# Minibinder designs against a Cetobacterium bis(5'-nucleosyl)-tetraphosphatase

The target was the symmetrical bis(5'-nucleosyl)-tetraphosphatase from Cetobacterium, or possibly one domain of it.

Target sequence: MDIDYLKNELKKVLSIKRYEHSIRVLETATNLASIYKANNSKVEIAAILHDYAKEMNNTEIRNICNIFFKEETKDYMNVDEILHSFAGVYFAKEKFKISDFEILNAIKYHTTGRKEMTLIEKIVYISDAIEPKRDYPHVEEIRKLALVNLDDAILFEANRKIEYLVKNGSIIHLNSVDMRNHLLMAKAK

Starting binder sequence: MKLSPKIRAAAKEAVEEYRKFYGLKSSSGKKPSSAQANVDADSMDDRVLDAFLALWNPEAHKRLNQ

Predicted structure:
């Protein structure tokens, strides 16, 4: 899969701002892949495609989710951030002919995380949170953790995001809770 | 991949700054994880050193690659 081809296809569906975010995530994820010895090719594809469906029409995203991801999305149909991740898997499979589960799952769970993430899933999840233009409080602490302890960085980000969602009265996906608890239990051992 | 001497030196300095920031040479009650215990520039190949500098100090990395 040619990364320049994927970049060009992404430009057709994303605003310049969201495209540039995707490029920063790609660069961040590639550097983390080098540090953690992850498969660089798979990390690149998942990172560049993670937001492919981000700015797609909400009716189309909802239709894709209802047809192909009904059981996984039925309780979250008004949570745009979650739905685009599932619609992104549809396009990775059907438009880009990707059948590799590590790539598809890294796209699918990049917003919520999940219990027992693979290394590639962890890298894409955290890269989306810490790319250089993210400027929310404590992001530098997460960046520093990610350099040497990927799970601690993910746990910090999970706590930050859950606190934010609670404060705003927003829906919390159960996958994020499962991810957080899994990481806490692994750390306690 | 081969780094220029300037970039390699900057990357090694970034690793040492990281170690000082987290106190990894200190035994003041903090036990490093296995990942933290492996933060050692001498054990990093040039690809890992370059990635570390790019993440730790992106402005320096960009400047040195001009």
């Amino acid at each position: 899969m040619d990364i320049d081809y994927l970049k060009n296809e992404l430009k057709k569906v994303l605003s310049i701002k969201r495209y540039e975010h995707s490029i920063r995530v790609l660069e961040t994820a590639t550097n983390l892949a080098s540090i953690y010895k992850a498969n660089n090719s798979k990390v690149e594809i998942a990172a560049i495609l993670h937001d492919y469906a981000k700015e797609m029409n909400n009716t189309e995203i909802r239709n894709i989710c209802n047809i192909f991801f009904k059981e996984e999305t039925k309780d979250y149909m008004n949570v745009d951030e979650i739905l685009h991740s599932f619609a992104g898997v549809y396009f990775a499979k059907e438009k880009f002919k990707i059948s590799d589960f590590e790539i598809l799952n890294a796209i699918k769970y990049h917003t919520t995380g999940r219990k027992e993430m693979t290394l590639i899933e962890k890298i894409v999840y955290i890269s989306d949170a810490i790319e250089p233009k993210r400027d929310y409080p404590h992001v530098e602490e997460i960046r520093k953790l990610a350099l040497v302890n990927l799970d601690d960085a993910i746990l910090f980000e999970a706590n930050r995001k859950i606190e934010y969602l609670v404060k705003n009265g927003s829906i919390i996906h159960l996958n994020s809770v499962d991810m957080r608890n899994h990481l806490l239990m692994a750390k306690a051992k | 991949m081969k780094l220029s001497p300037k970039i390699r030196a900057a990357a090694k300095e970034a690793v040492e700054e990281y170690r000082k920031f987290y106190g990894l040479k200190s035994s003041s009650g903090k036990k490093p994880s296995s990942a933290q215990a492996n933060v050692d520039a001498d054990s990093m190949d040039d690809r890992v050193l370059d990635a570390f500098l790019a993440l730790w100090n992106p402005e320096a990395h960009k400047r040195l690659n001009q």

All structures and binding outcomes described here were predicted by computation, and none was measured.

## R47→H + F52→V

With R47→H + F52→V, the design ranked lower than the starting binder, which remained the reference. In the binder's second helix, R47 had hydrogen-bonded to target S34, and F52 had rested against target L147. Shorter side chains may have fallen short of both partners, but the variant could not be placed reliably, and neither change was tested alone.

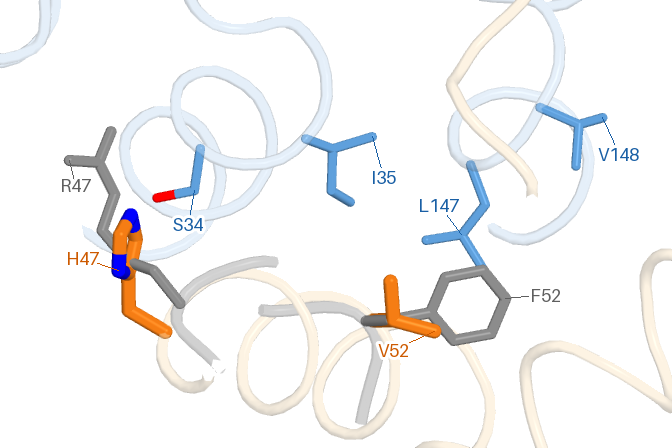
R47→H and F52→V near target S34, I35, L147 and V148, with old side chains in gray, new ones in orange and target residues in blue. Each close-up shows one of several predicted models, with close polar atoms joined by dashes; the text counts only contacts that most of the models share.

## F21→K + V48→A

Computed binding went up sharply with F21→K + V48→A, and this design became the reference. F21, in the first helix, had leaned on target K144, whereas the lysine found no lasting partner. In the second helix, V48 had pressed against target I35, while the alanine only grazed S34 and I35.

The gains appeared in the binder's loop. A35 formed a backbone-to-backbone hydrogen bond with target L150 and touched D151, and A37 met target Y36, although binder Y18 and Q36 loosened from target V148. Less bulk may have let the binder settle differently, but the credit belonged to the pair.

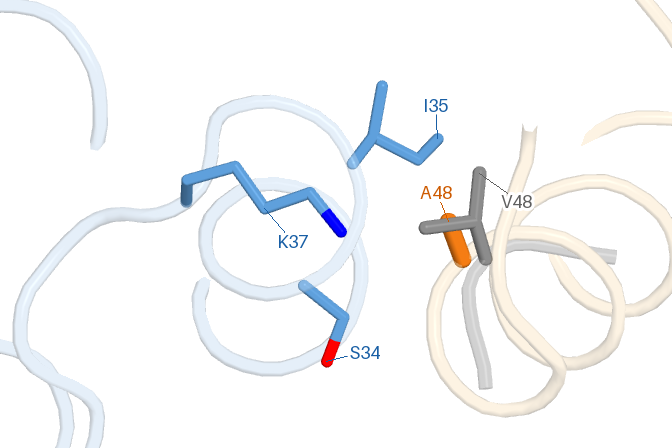
V48→A beside target S34, I35 and K37.

## S34→K + A51→V

The design carrying S34→K + A51→V was far inferior by the score and was dropped. Binder S34, in the loop, had sat at the edge of target Y36 and L119, while A51, in the second helix, had fitted against target N31 and I35. Either larger residue could have crowded the interface, though no dependable pose emerged to show which.

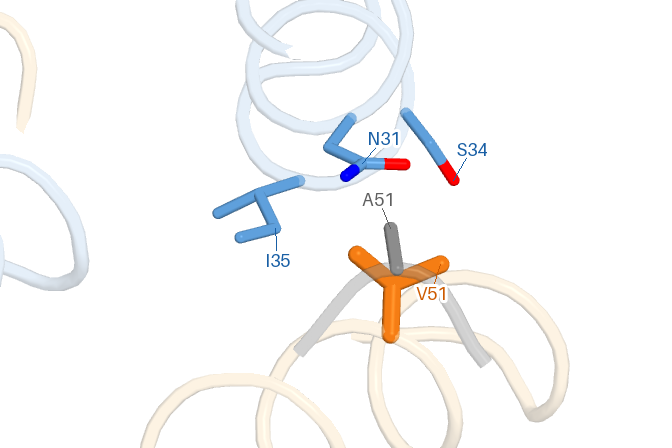
A51→V beside target N31, S34 and I35.

## L24→H + A48→V

The modelled interface deteriorated greatly under L24→H + A48→V, so the reference stood. Loop residue L24 had covered target V148, and the more polar histidine did not keep that hydrophobic contact. The restored valine touched target I35 again, while binder F52 lost its own contact with I35, suggesting competition for that surface. New contacts from binder Y18 to target V148 and from W56 to target K144 did not compensate.

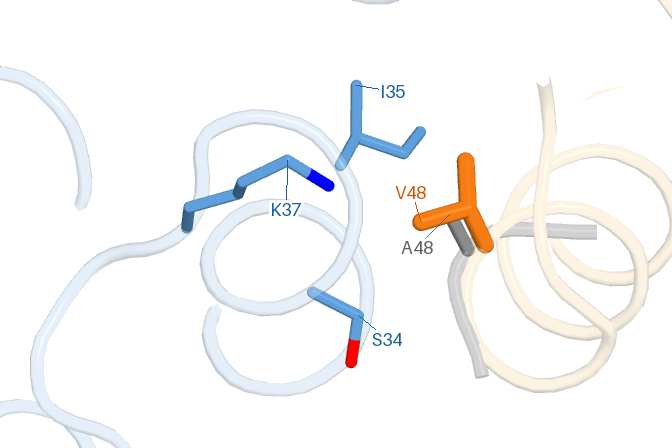
A48→V next to target S34, I35 and K37.

## A48→Q + L55→E

A48→Q + L55→E was predicted to destabilize the complex severely and was not kept. L55, in the second helix, had nestled among target T28, N31, L32 and L147. Glutamate would bring a charge into that partly hydrophobic site, and glutamine would add bulk where A48 had skimmed target S34 and I35. Both explanations remained inferences, since the variant's position was uncertain.

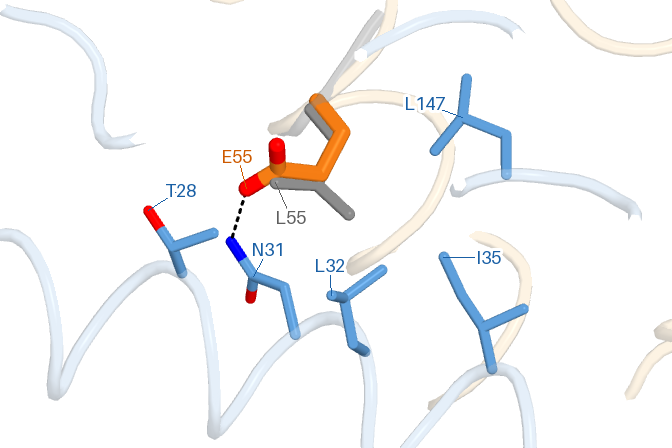
L55→E among target T28, N31, L32, I35 and L147.

## A35→L + L55→V

Combining A35→L + L55→V sent computed binding far down, leaving the reference in place. Binder A35 had lain against target D151 with its backbone bonded to L150, a close approach that might not accommodate leucine. Valine kept position 55 hydrophobic but probably lacked the reach to span target T28, N31, L32 and L147. No trustworthy pose was available to separate these possibilities.

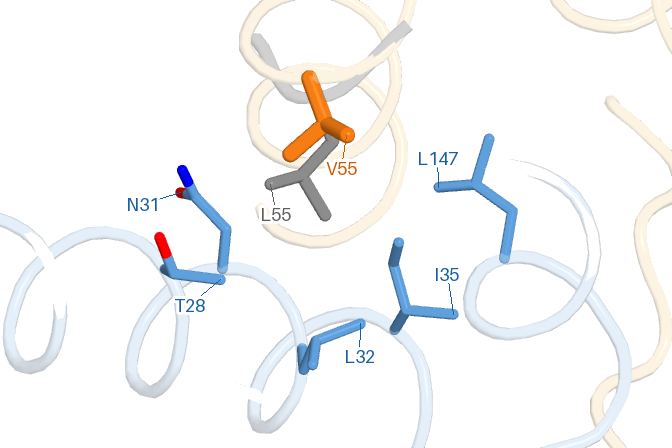
L55→V, laid onto the earlier design's pose, with target T28, N31, L32, I35 and L147.

## A35→S + W56→Y

The design with A35→S + W56→Y ranked higher and took over as the reference. Serine preserved the loop's backbone bond to target L150 and added hydrogen bonds to target K122 and D151. A small hydroxyl group suits such charged neighbors, since it can both donate and accept hydrogen bonds. In the second helix, tyrosine kept the tryptophan's contact with target L147, and elsewhere binder Y18 returned to target V148. The serine offered the more visible explanation, although its effect was not isolated.

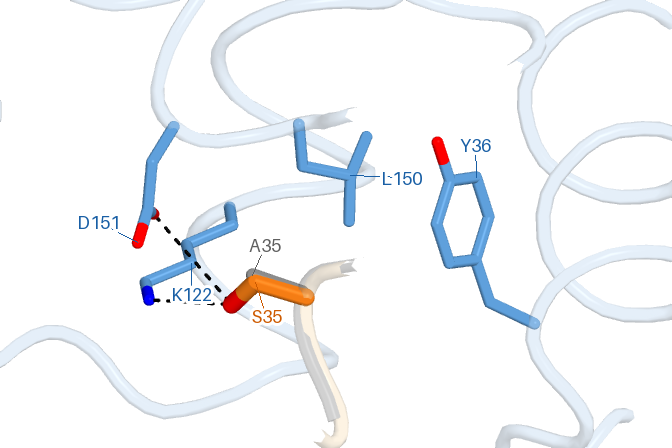
A35→S with target Y36, K122, L150 and D151.

## Y22→F + D45→H

After Y22→F + D45→H, the design ranked much lower and was set aside. Y22, in the first helix, had lain along target K144, and loop residue D45 had formed a salt bridge with target K37. Phenylalanine retained the ring, whereas histidine removed the negative charge, making the salt bridge a plausible casualty. The prediction gave no reliable arrangement to confirm this.

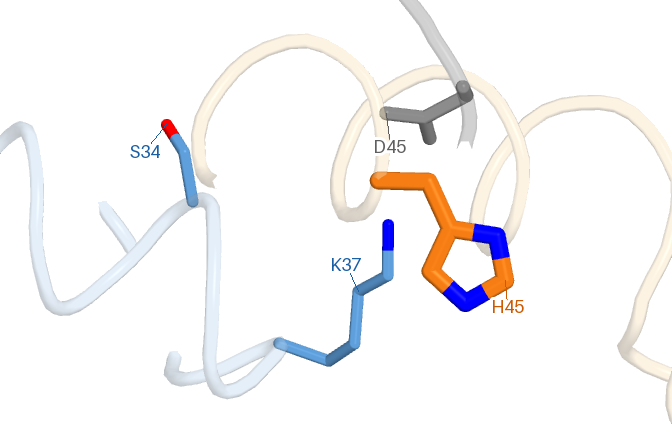
D45→H, laid onto the earlier design's pose, near target S34 and K37.

## Y22→Q + Q36→L

Computed binding stayed about level with Y22→Q + Q36→L, and the reference was retained. Glutamine at binder position 22 only brushed target K144, where the tyrosine had made fuller contact. In the loop, Q36 had lightly met target Y36, V148 and N149, and leucine settled against N149. A loss and a gain may have cancelled, or both positions may simply have been tolerant.

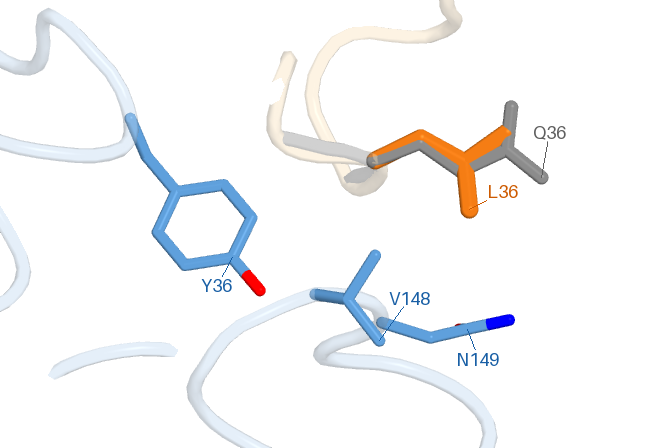
Q36→L near target Y36, V148 and N149.

## A51→L

On its own, A51→L made the design far inferior by the score, and it was discarded. The alanine's methyl group had sat directly against the target helix bearing N31 and I35. The leucine variant had no convincing placement, consistent with too little room between the two helices for a larger side chain.

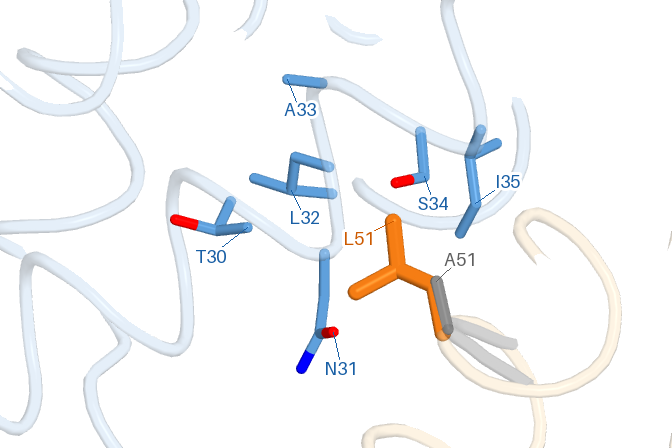
A51→L, laid onto the earlier design's pose, facing target residues T30 through I35.

## S26→P

S26→P left the ranking essentially unchanged and was not carried forward. Neither serine nor proline at this binder loop position made sustained contact with the target. Proline restricts the backbone, but here that appeared to matter little.

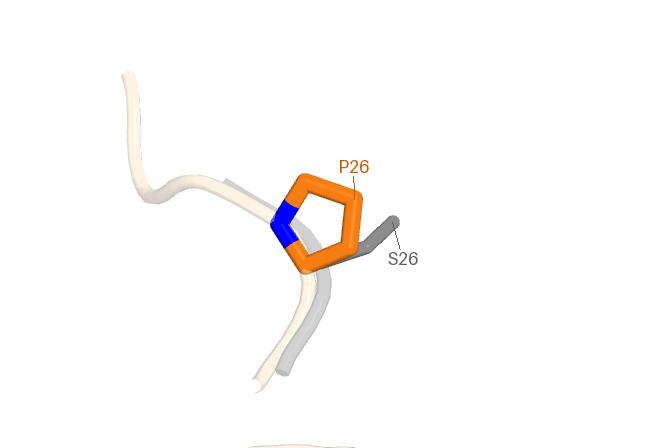
S26→P, with no target residue close enough to be drawn.

## S34→W

The single change S34→W was predicted to destabilize the complex greatly, so the serine stayed. Binder S34 had made only glancing contact with target Y36 and L119, while tryptophan lay against target T118, L119 and K122. More contact thus came with a poorer result, which the contacts alone did not explain. The large ring may have strained the loop beside binder S35.

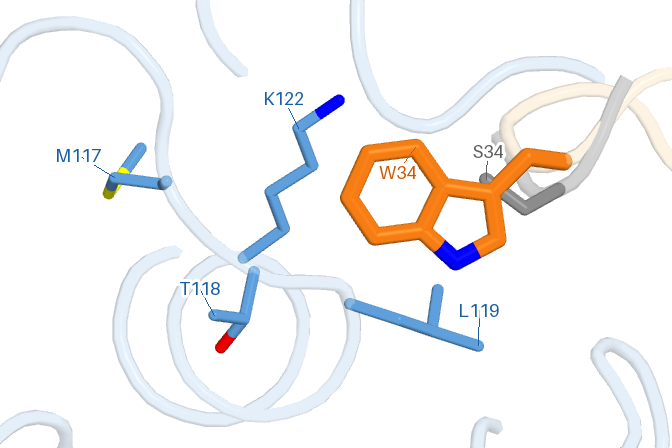
S34→W with target M117, T118, L119 and K122.

## A48→I

Computed binding fell steeply with A48→I, and the reference held. The alanine had just reached target S34, I35 and K37, and the isoleucine variant could not be positioned with confidence. This isolated change supported a size limit at position 48, in keeping with the paired designs that had introduced valine or glutamine there.

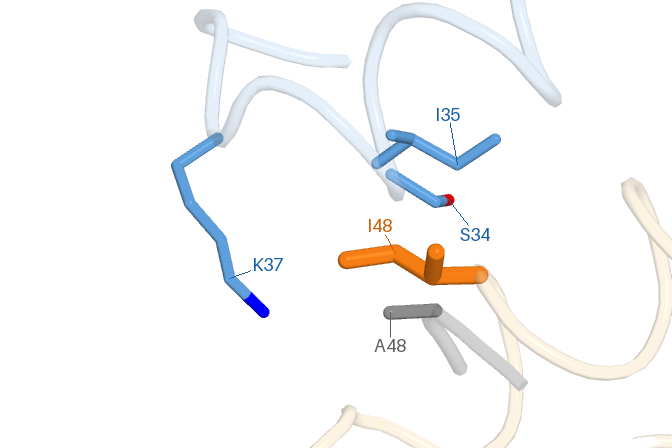
A48→I, laid onto the earlier design's pose, beside target S34, I35 and K37.

## Y18→V

The modelled interface improved with Y18→V, which became the new reference. Y18, in the first helix, had hydrogen-bonded to the backbone of target K144 and lain against K144, L147 and V148. Valine only skimmed L147 and V148, but its neighbors gained: binder K21 met target K144, and Y22 reached target L145 and V148. Removing the ring probably let the helix seat better, outweighing the lost hydrogen bond.

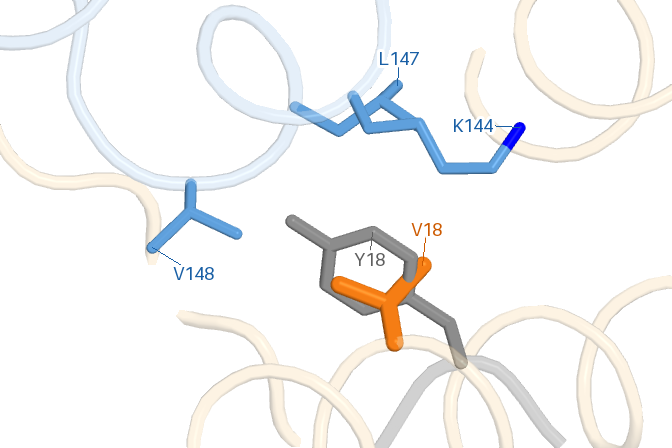
Y18→V near target K144, L147 and V148.

## A51→I + Y56→M

The design bearing A51→I + Y56→M ranked far lower and was not adopted. Isoleucine still touched target N31 and I35, and methionine still touched target K144 and L147, but the binder shifted. Binder S35 lost its backbone bond to target L150, Y22 left target V148, and K21 exchanged its snug contact with target K144 for a close approach of like charges. V18 and R19 gained contact with target V148 without rescuing the result. Crowding at position 51 would fit the A51→L outcome, though the methionine may also have contributed.

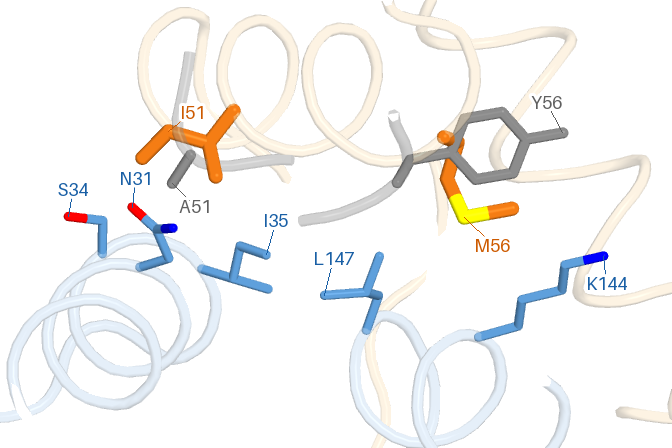
A51→I and Y56→M with target N31, S34, I35, K144 and L147.

## The best design and what the target favored

The best design carried Y18→V + F21→K + A35→S + V48→A + W56→Y. It ranked far higher than the starting binder, and its interface was predicted with confidence.

Final binder sequence: MKLSPKIRAAAKEAVEEVRKKYGLKSSSGKKPSSSQANVDADSMDDRALDAFLALYNPEAHKRLNQ

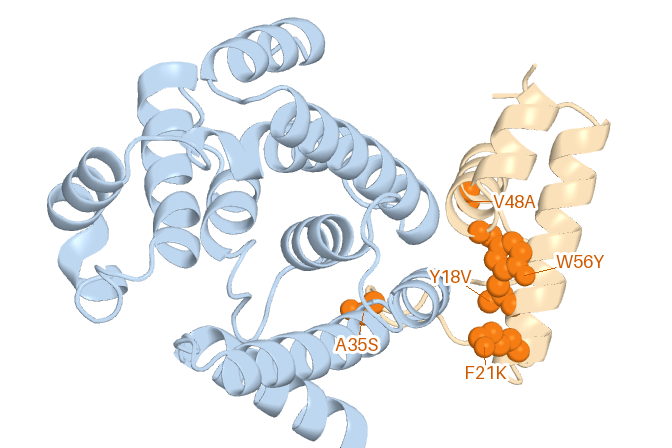
The whole final complex, with the target in pale blue, the binder in pale orange and the side chains that differ from the start as orange spheres.

The predictions favored a second helix with alanine at positions 48 and 51, close to target N31, S34 and I35. Larger hydrophobic or aromatic residues carried the adjoining surface: binder L55 among target T28, N31, L32 and L147, F52 against I35 and L147, and Y56 against K144 and L147. Binder R47 lay alongside target S34. These larger residues were changed only in pairs, so their individual importance remained uncertain.

In the loop, the predictions favored a small hydrogen-bonding residue at 35, facing target K122 and D151 with its backbone bonded to L150, and a negative charge at 45 opposite target K37. Binder Y22, L24, A37 and V39 covered target V148, while K21 lay along target K144, and valine was preferred to tyrosine at 18. Position 26 tolerated proline, and positions 22 and 36 tolerated a joint change.

The clearest thing to avoid was extra bulk at binder positions 34, 48 and 51, where single enlargements each lowered computed binding sharply. Paired changes also argued, less firmly, against shortening or charging L55, enlarging residue 35, making L24 polar or removing the charge of D45.